# Designing a minibinder for a DUF3806 domain

A tryptophan sits on a helix at one end of this site, next to a strand whose backbone is free to pair with a binder. Beyond it, hydrophobic patches alternate with charged side chains. The target is a DUF3806 domain-containing protein from Planctomycetes bacterium TBK1r, and the binder has 63 residues. Every structure here, and every gain, loss or tie, is computed rather than measured.

Target: MKPKFSQPNQAEQEWIAKSIAHARSLIAASDPDGDACDMTPGVLDVAYRQWLTNGTDINEQANDVVHAIGFAFGQFLVDNDEFEWTLVTDQFGTDLGVRALPSMGDVLVCPASMVAKRWETKETDFLVPMYRAVIDQRDSVRKSWESKETKPWWKPW

Starting binder: VSFDDLDPYAFPNADLYGRYPRSLLEEALRRAAERGARVLALIDEDDDDVYFRLEIDPRWYRR

Here is the predicted structure of the unmutated complex.
Amino acid sequence: MKPKFSQPNQAEQEWIAKSIAHARSLIAASDPDGDACDMTPGVLDVAYRQWLTNGTDINEQANDVVHAIGFAFGQFLVDNDEFEWTLVTDQFGTDLGVRALPSMGDVLVCPASMVAKRWETKETDFLVPMYRAVIDQRDSVRKSWESKETKPWWKPW
Amino acid sequence: VSFDDLDPYAFPNADLYGRYPRSLLEEALRRAAERGARVLALIDEDDDDVYFRLEIDPRWYRR
Repeated sequence: MKPKFSQPNQAEQEWIAKSIAHARSLIAASDPDGDACDMTPGVLDVAYRQWLTNGTDINEQANDVVHAIGFAFGQFLVDNDEFEWTLVTDQFGTDLGVRALPSMGDVLVCPASMVAKRWETKETDFLVPMYRAVIDQRDSVRKSWESKETKPWWKPW
Repeated sequence: VSFDDLDPYAFPNADLYGRYPRSLLEEALRRAAERGARVLALIDEDDDDVYFRLEIDPRWYRR
């Protein structure tokens, strides 16, 4: 079953916003200087690591923190790389994701699932490299479609 | 869709999807592996495109 995409409804949009507000609280707790809340992958990595290392009741909080960090990472892609929020449904279930514009390379990130996996393995400091991987894979997908549409026989090599 | 329908643990192994042309399937698998990605699933093999569910090793992208 191919993935089906639809726009998030109002409740889903509110959930995204609430989760991002939670991410700002995690960032503030990890950086007492209170710098501007740039929610870059690097800042999110620090906030997540500090929560995992120094937090209390982390098992009870994990689902909310996974969504906070994941949706903030997703929003960074939306704000900086022309990704768009979408629901995705396939044979494995339904999730919120961010999808690149097709012309830039049709990739989808399910950011809560991505963070949840690292919660289960207790990994930290994965968001910066994951951002690089997302952009690299987006460019790879775009090039694959360009190769299909333009036969390279006209290139010297 | 309700919040109860949105369970990230329903997708515990996937980091991202990529939509690739079916005619380049073997090359796409090779390129994904060269970039530190492991293919977890191929979705809907009967069309002109294939959706790969991918797992990324972030250690490959450190530095």

The binder's first strand pairs with the target backbone at Asp106 and Leu108, while its second helix lies against target Pro129 and Ala133. Each step mutates the best design so far and is compared with it.

## Step 1: Asn13 to Asp, Tyr17 to Met, Gly18 to Ile

The calculation favors these mutations, and they are kept. On the first strand, Ile18 packs against target Val107 and Val141, which glycine hardly reached, plausibly filling a hydrophobic gap. Met17 retains the backbone pairing with target Leu108 but gives up tyrosine's hydrogen bond to Asp90. In the preceding loop, Asp13 adds packing on target Lys117. Their separate contributions are unknown.

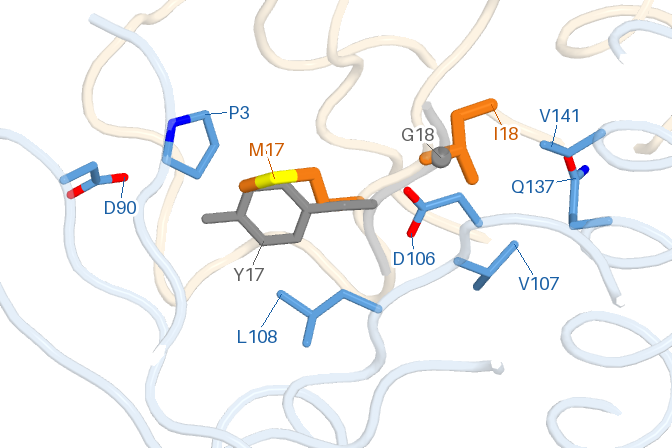
Tyr17 to Met and Gly18 to Ile near target Val107, Leu108 and Val141, with old side chains gray, new ones orange and target residues blue. In every panel, a dashed line is a polar contact in that particular model; the description keeps to bonds found in a majority of the models.

## Step 2: Asp15 to Asn, Arg19 to His, Arg53 to Tyr

This variant is predicted to bind worse and is dropped. Asn15 loses the salt bridges to target Lys117 and Arg118. His19 and Tyr53 offer hydrogen bonds where the arginines formed salt bridges with target Asp106 and Asp90. Weaker charge pairing is a likely cause.

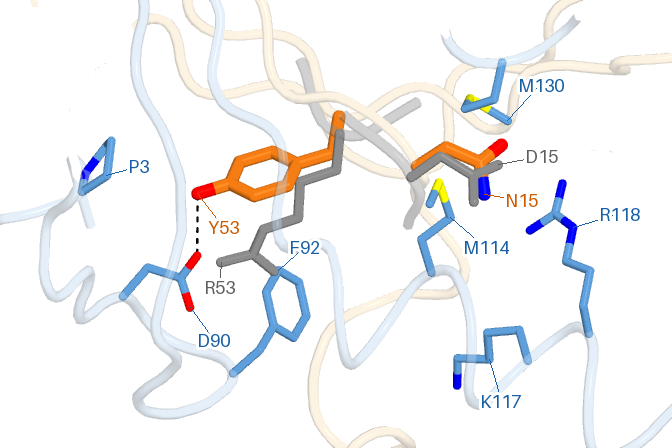
Asp15 to Asn and Arg53 to Tyr, with target Asp90, Lys117 and Arg118.

## Step 3: Ile43 to Ala, Glu45 to Lys, Asp48 to Phe, Tyr51 to Thr

The calculation strongly disfavors this set and finds no reliable binding arrangement. Glu45 hydrogen-bonded to the backbone of target Met1 and Lys2, and Tyr51 rested on Lys2 and Pro3; the other two made only glancing contact. Reversing a charge near the target's positive amino terminus while shrinking neighboring side chains may be responsible.

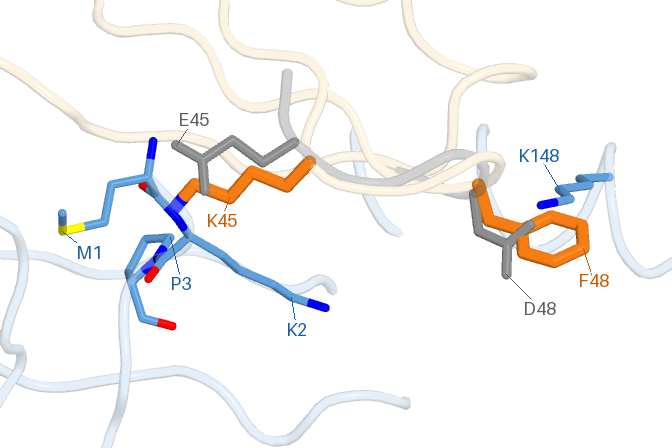
Glu45 to Lys and Asp48 to Phe, overlaid on the earlier pose near target Met1, Lys2 and Lys148.

## Step 4: Asp15 to Glu

Predicted binding weakens, so aspartate stays. Glutamate keeps the salt bridge to target Arg118 and gains a backbone hydrogen bond with Cys110, but loses Lys117 and the packing on Met130. The longer side chain appears to fit less well despite having the same charge.

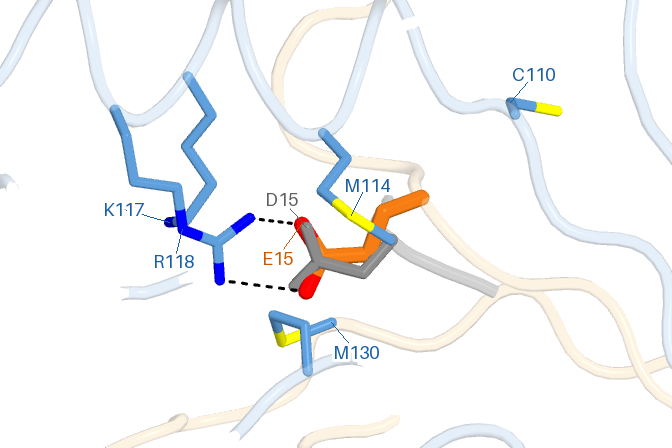
Asp15 to Glu among target Cys110, Lys117, Arg118 and Met130.

## Step 5: Tyr61 to Trp

The modelled interface improves, and Trp61 is carried forward. This second-helix residue still lies on target Pro129, Arg132, Ala133 and Asp136, although tyrosine's hydrogen bond to Asp136 is gone. The broader ring probably covers the helical surface well enough to outweigh that loss.

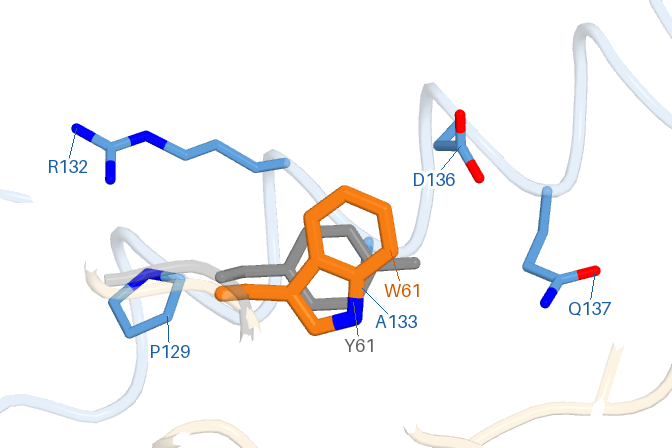
Tyr61 to Trp against target Pro129, Arg132, Ala133 and Asp136.

## Step 6: Arg19 to Phe

This mutation is predicted to bind far more weakly and is discarded. Phenylalanine preserves this position's backbone hydrogen bonds and reaches target Pro3 and Phe5, but loses the salt bridge to Asp106 and the packing on Trp145. Arginine seems to suit this spot by offering both a charge and a long surface to pack with.

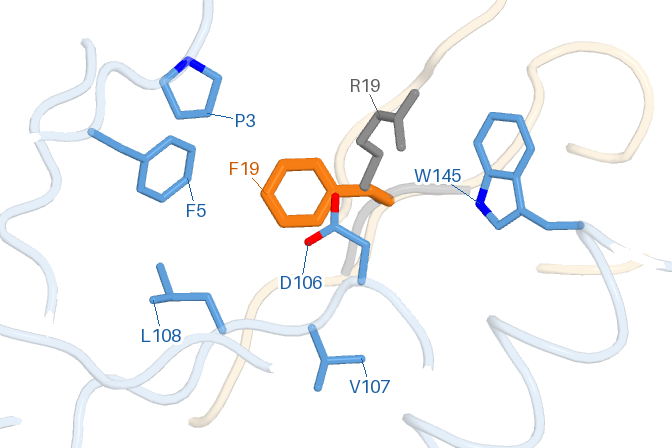
Arg19 to Phe, with target Pro3, Phe5, Asp106 and Trp145.

## Step 7: Ala14 to Pro, Tyr51 to Trp

Tighter binding is predicted, and both mutations are adopted. Trp51, on the third strand, extends tyrosine's contact with target Pro3 to Phe5. Pro14 makes a backbone hydrogen bond to target Ser113, which alanine only brushed. Wider hydrophobic coverage and a stiffer loop could each contribute.

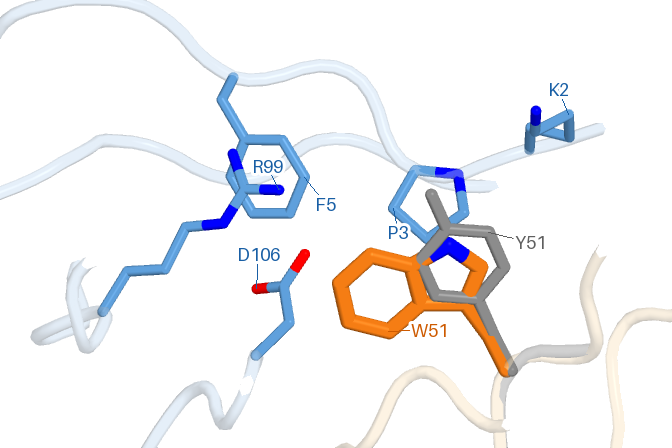
Tyr51 to Trp beside target Pro3 and Phe5.

## Step 8: Tyr20 to Val, Arg31 to Tyr, Arg35 to Lys

Predicted binding is about the same, so the best design so far stands. Val20 gives up packing on target Val141 and Ser144, and Lys35 loses the salt bridge to Asp136. Tyr31 trades a hydrogen bond to target Ser140 for one to Asp136, perhaps compensating.

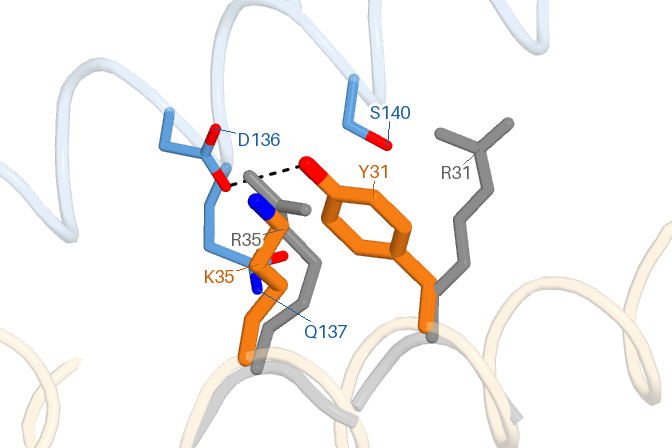
Arg31 to Tyr and Arg35 to Lys near target Asp136 and Ser140.

## Step 9: Ser2 to Thr

The calculation is indifferent, and serine stays. Neither side chain at this loop position makes lasting contact with the target.

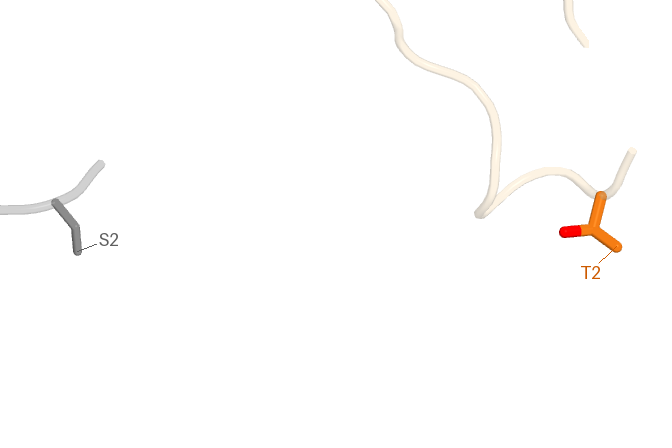
Ser2 to Thr, with the old binder overlaid on the new pose and no target residue close enough to draw.

## Step 10: Tyr20 to Val, Ala37 to Leu, Asp46 to Ser, Asp49 to Val

Together these are predicted to bind better, and all are kept. Leu37, on the second strand, packs against target Gln137, which alanine scarcely touched. Val49 keeps the contact with target Trp145 using a nonpolar side chain. These may outweigh the loss of Tyr20's packing and of the aspartates' salt bridges to target Lys2, though no single mutation can be credited.

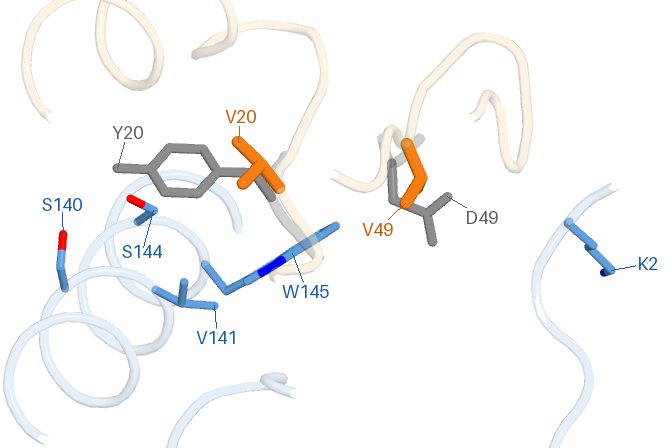
Tyr20 to Val and Asp49 to Val around target Lys2, Val141 and Trp145.

## Step 11: Asp4 to Glu, Pro8 to Asn

The modelled interface is essentially unchanged, and neither mutation is retained. Both loop positions lack steady target contact before and after, although Pro8 touched the target in the starting design.

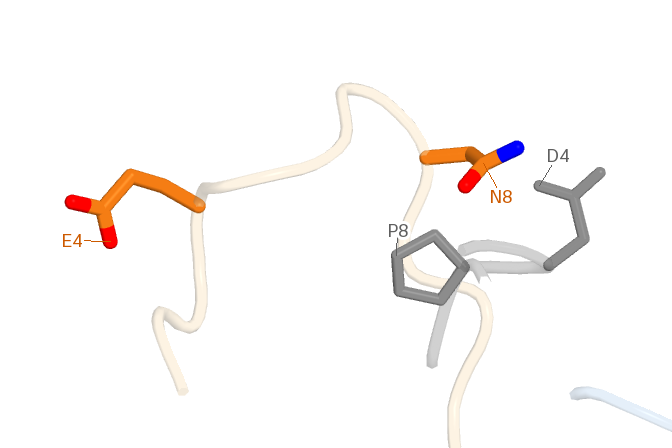
Asp4 to Glu and Pro8 to Asn, with the old binder overlaid on the new pose and no target residue in range.

## Step 12: Phe3 to Met, Pro21 to Tyr, Ile43 to Asn, Trp51 to Val

Far worse binding is predicted, with no dependable pose, and the set is rejected. Pro21 sat against target Ser144, Trp145 and Lys148, Ile43 against Asp90 and Phe92, and Trp51 against Pro3 and Phe5. Binder Phe3 had no stable contact. Disturbing several packing sites together probably explains the result.

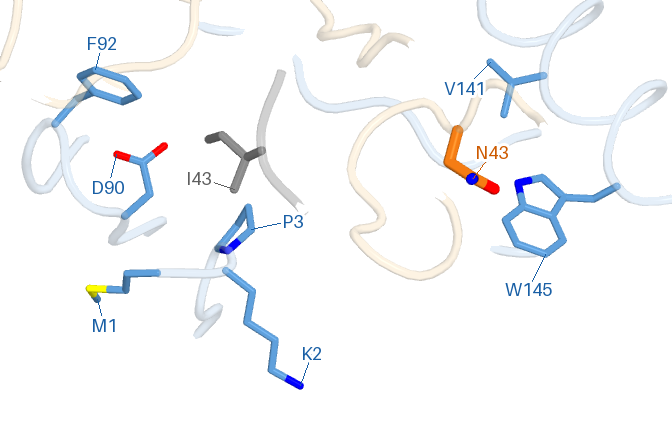
Ile43 to Asn, overlaid on the earlier pose near target Asp90 and Phe92.

## Step 13: Pro21 to His, Trp51 to Asp, Arg53 to Val, Arg62 to His

These mutations are heavily disfavored by the calculation, which cannot place the binder with confidence. Besides replacing Pro21 and Trp51, they remove Arg53's bridge to target Asp90 and the Arg62 side chain that hydrogen-bonded to the backbone of target Thr124 and Asp125. Any of these losses could matter.

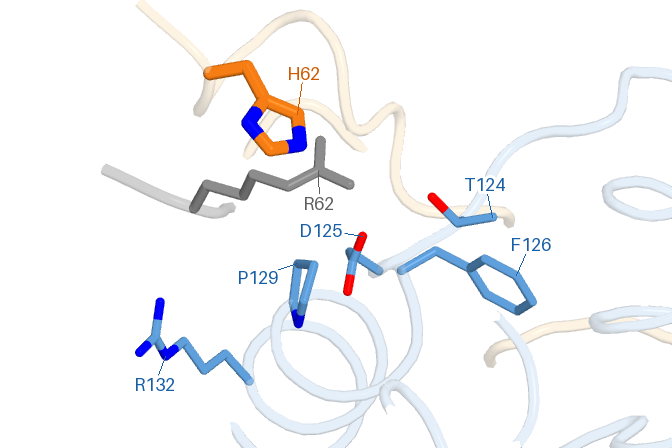
Arg62 to His, overlaid on the earlier pose near target Thr124, Asp125 and Pro129.

## Step 14: Arg35 to Lys, Asp44 to Arg

Predicted affinity hardly moves, and the pair is not adopted. Here Lys35 preserves the salt bridge to target Asp136. Position 44 only grazes target Lys2 with either charge, which may explain why the reversal is tolerated.

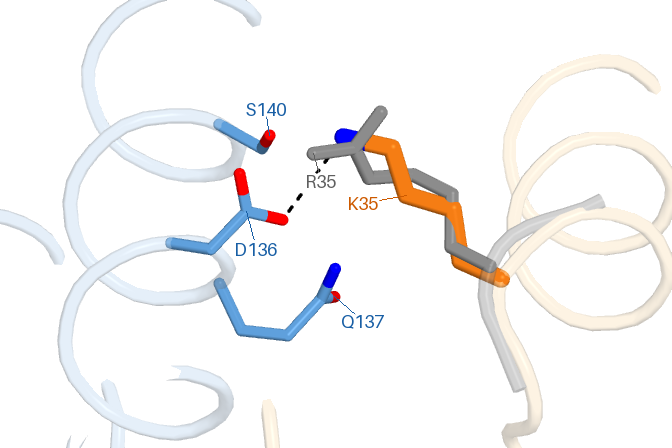
Arg35 to Lys beside target Asp136, Gln137 and Ser140.

## Step 15: Asp7 to Gly, Pro14 to Phe

The modelled interface deteriorates, so both are set aside. Position 7 has no steady contact either way, but Phe14 loses the backbone hydrogen bond to target Ser113. The binder shifts, and its Asp15 loses hold of target Cys110 and Met114, suggesting that proline helps position the adjoining strand.

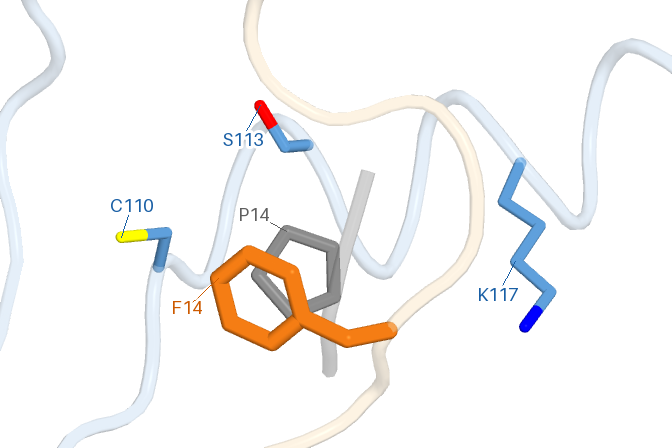
Pro14 to Phe near target Cys110, Ser113 and Lys117.

## Step 16: Asp4 to Glu, Asp15 to Trp

This pair is predicted to bind much worse and yields no convincing complex. Glu4 was tolerated in step 11, which points to Trp15. A bulky, neutral ring cannot replace aspartate's salt bridges to target Lys117 and Arg118, and may crowd Met114 and Met130.

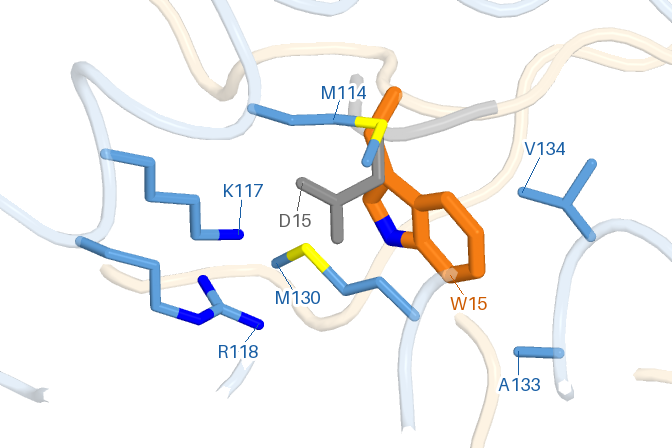
Asp15 to Trp among target Met114, Lys117, Arg118 and Met130.

## Step 17: Ile18 to Val, Asp44 to Asn, Glu45 to Gln, Trp61 to Arg

The modelled interface deteriorates sharply, and the variant is dropped. Val18 still meets target Val107 and Val141, Gln45 still meets Lys2, and Asn44 loses only a marginal contact. Arg61, however, keeps none of tryptophan's contacts with the target helix, and the pose shifts. It is the likeliest cause, though it is not tested alone.

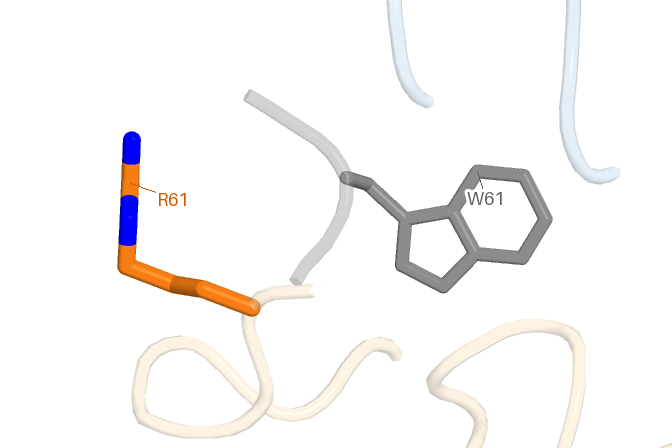
Trp61 to Arg, with the old binder overlaid on the new pose and no target residue near enough to show.

## Step 18: Ile18 to Leu, Leu37 to Thr, Glu45 to Ala, Pro58 to Met

Much weaker binding is predicted, and none of these is kept. Thr37 loses target Gln137, Ala45 loses Lys2, and Met58 loses Met130 while retaining Phe126 and Pro129. Leu18 keeps the same partners as isoleucine. Scattered packing losses may add up, but the contacts do not fully explain so large a drop.

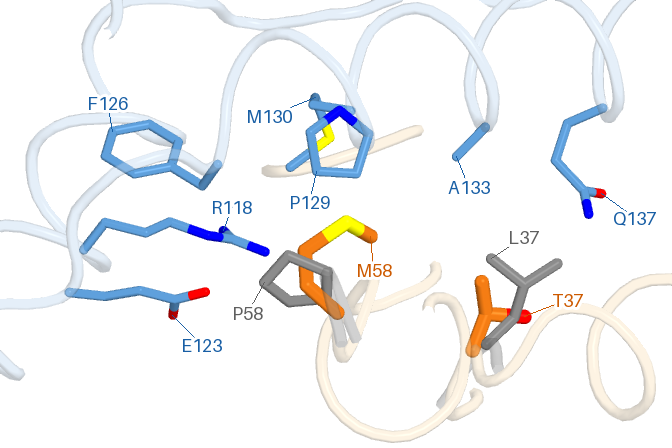
Pro58 to Met and Leu37 to Thr, with target Phe126, Pro129, Met130 and Gln137.

## The resulting design

The best design overall combines steps 1, 5, 7 and 10. It is predicted to bind far better than the starting binder, with a confidently modelled interface.

Final binder: VSFDDLDPYAFPDPDLMIRVPRSLLEEALRRAAERGLRVLALIDESDDVVWFRLEIDPRWWRR

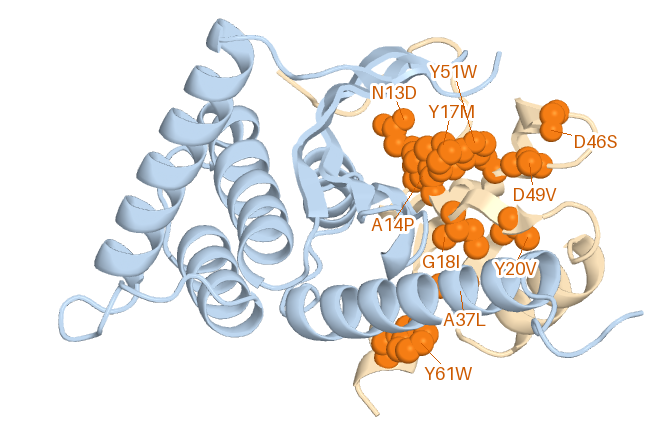
The final complex, with the target pale blue, the binder pale orange and side chains that differ from the start as orange spheres.

## What this target wants from a binder

The predictions favor a binder strand paired with target Asp106, Leu108 and Cys110, with matching charges at its ends: a short acidic side chain at position 15 for target Lys117 and Arg118, and arginine at 19 for Asp106 and Trp145. They also favor tryptophan at 61, covering the target helix around Pro129 and Ala133. Single mutations support these three choices.

Evidence from grouped mutations favors hydrophobic bulk at 18 against target Val107 and Val141, leucine at 37 against Gln137, tryptophan at 51 over Pro3 and Phe5, and arginine at 53 beside Asp90. It also supports keeping the prolines at 14, 21 and 58.

The calculations argue against lengthening or neutralizing Asp15, swapping Arg19 for a ring, or stripping the large side chain from 51 or the ring from 61. The mutations tried at binder positions 2, 4 and 8, away from the contact surface, make little predicted difference.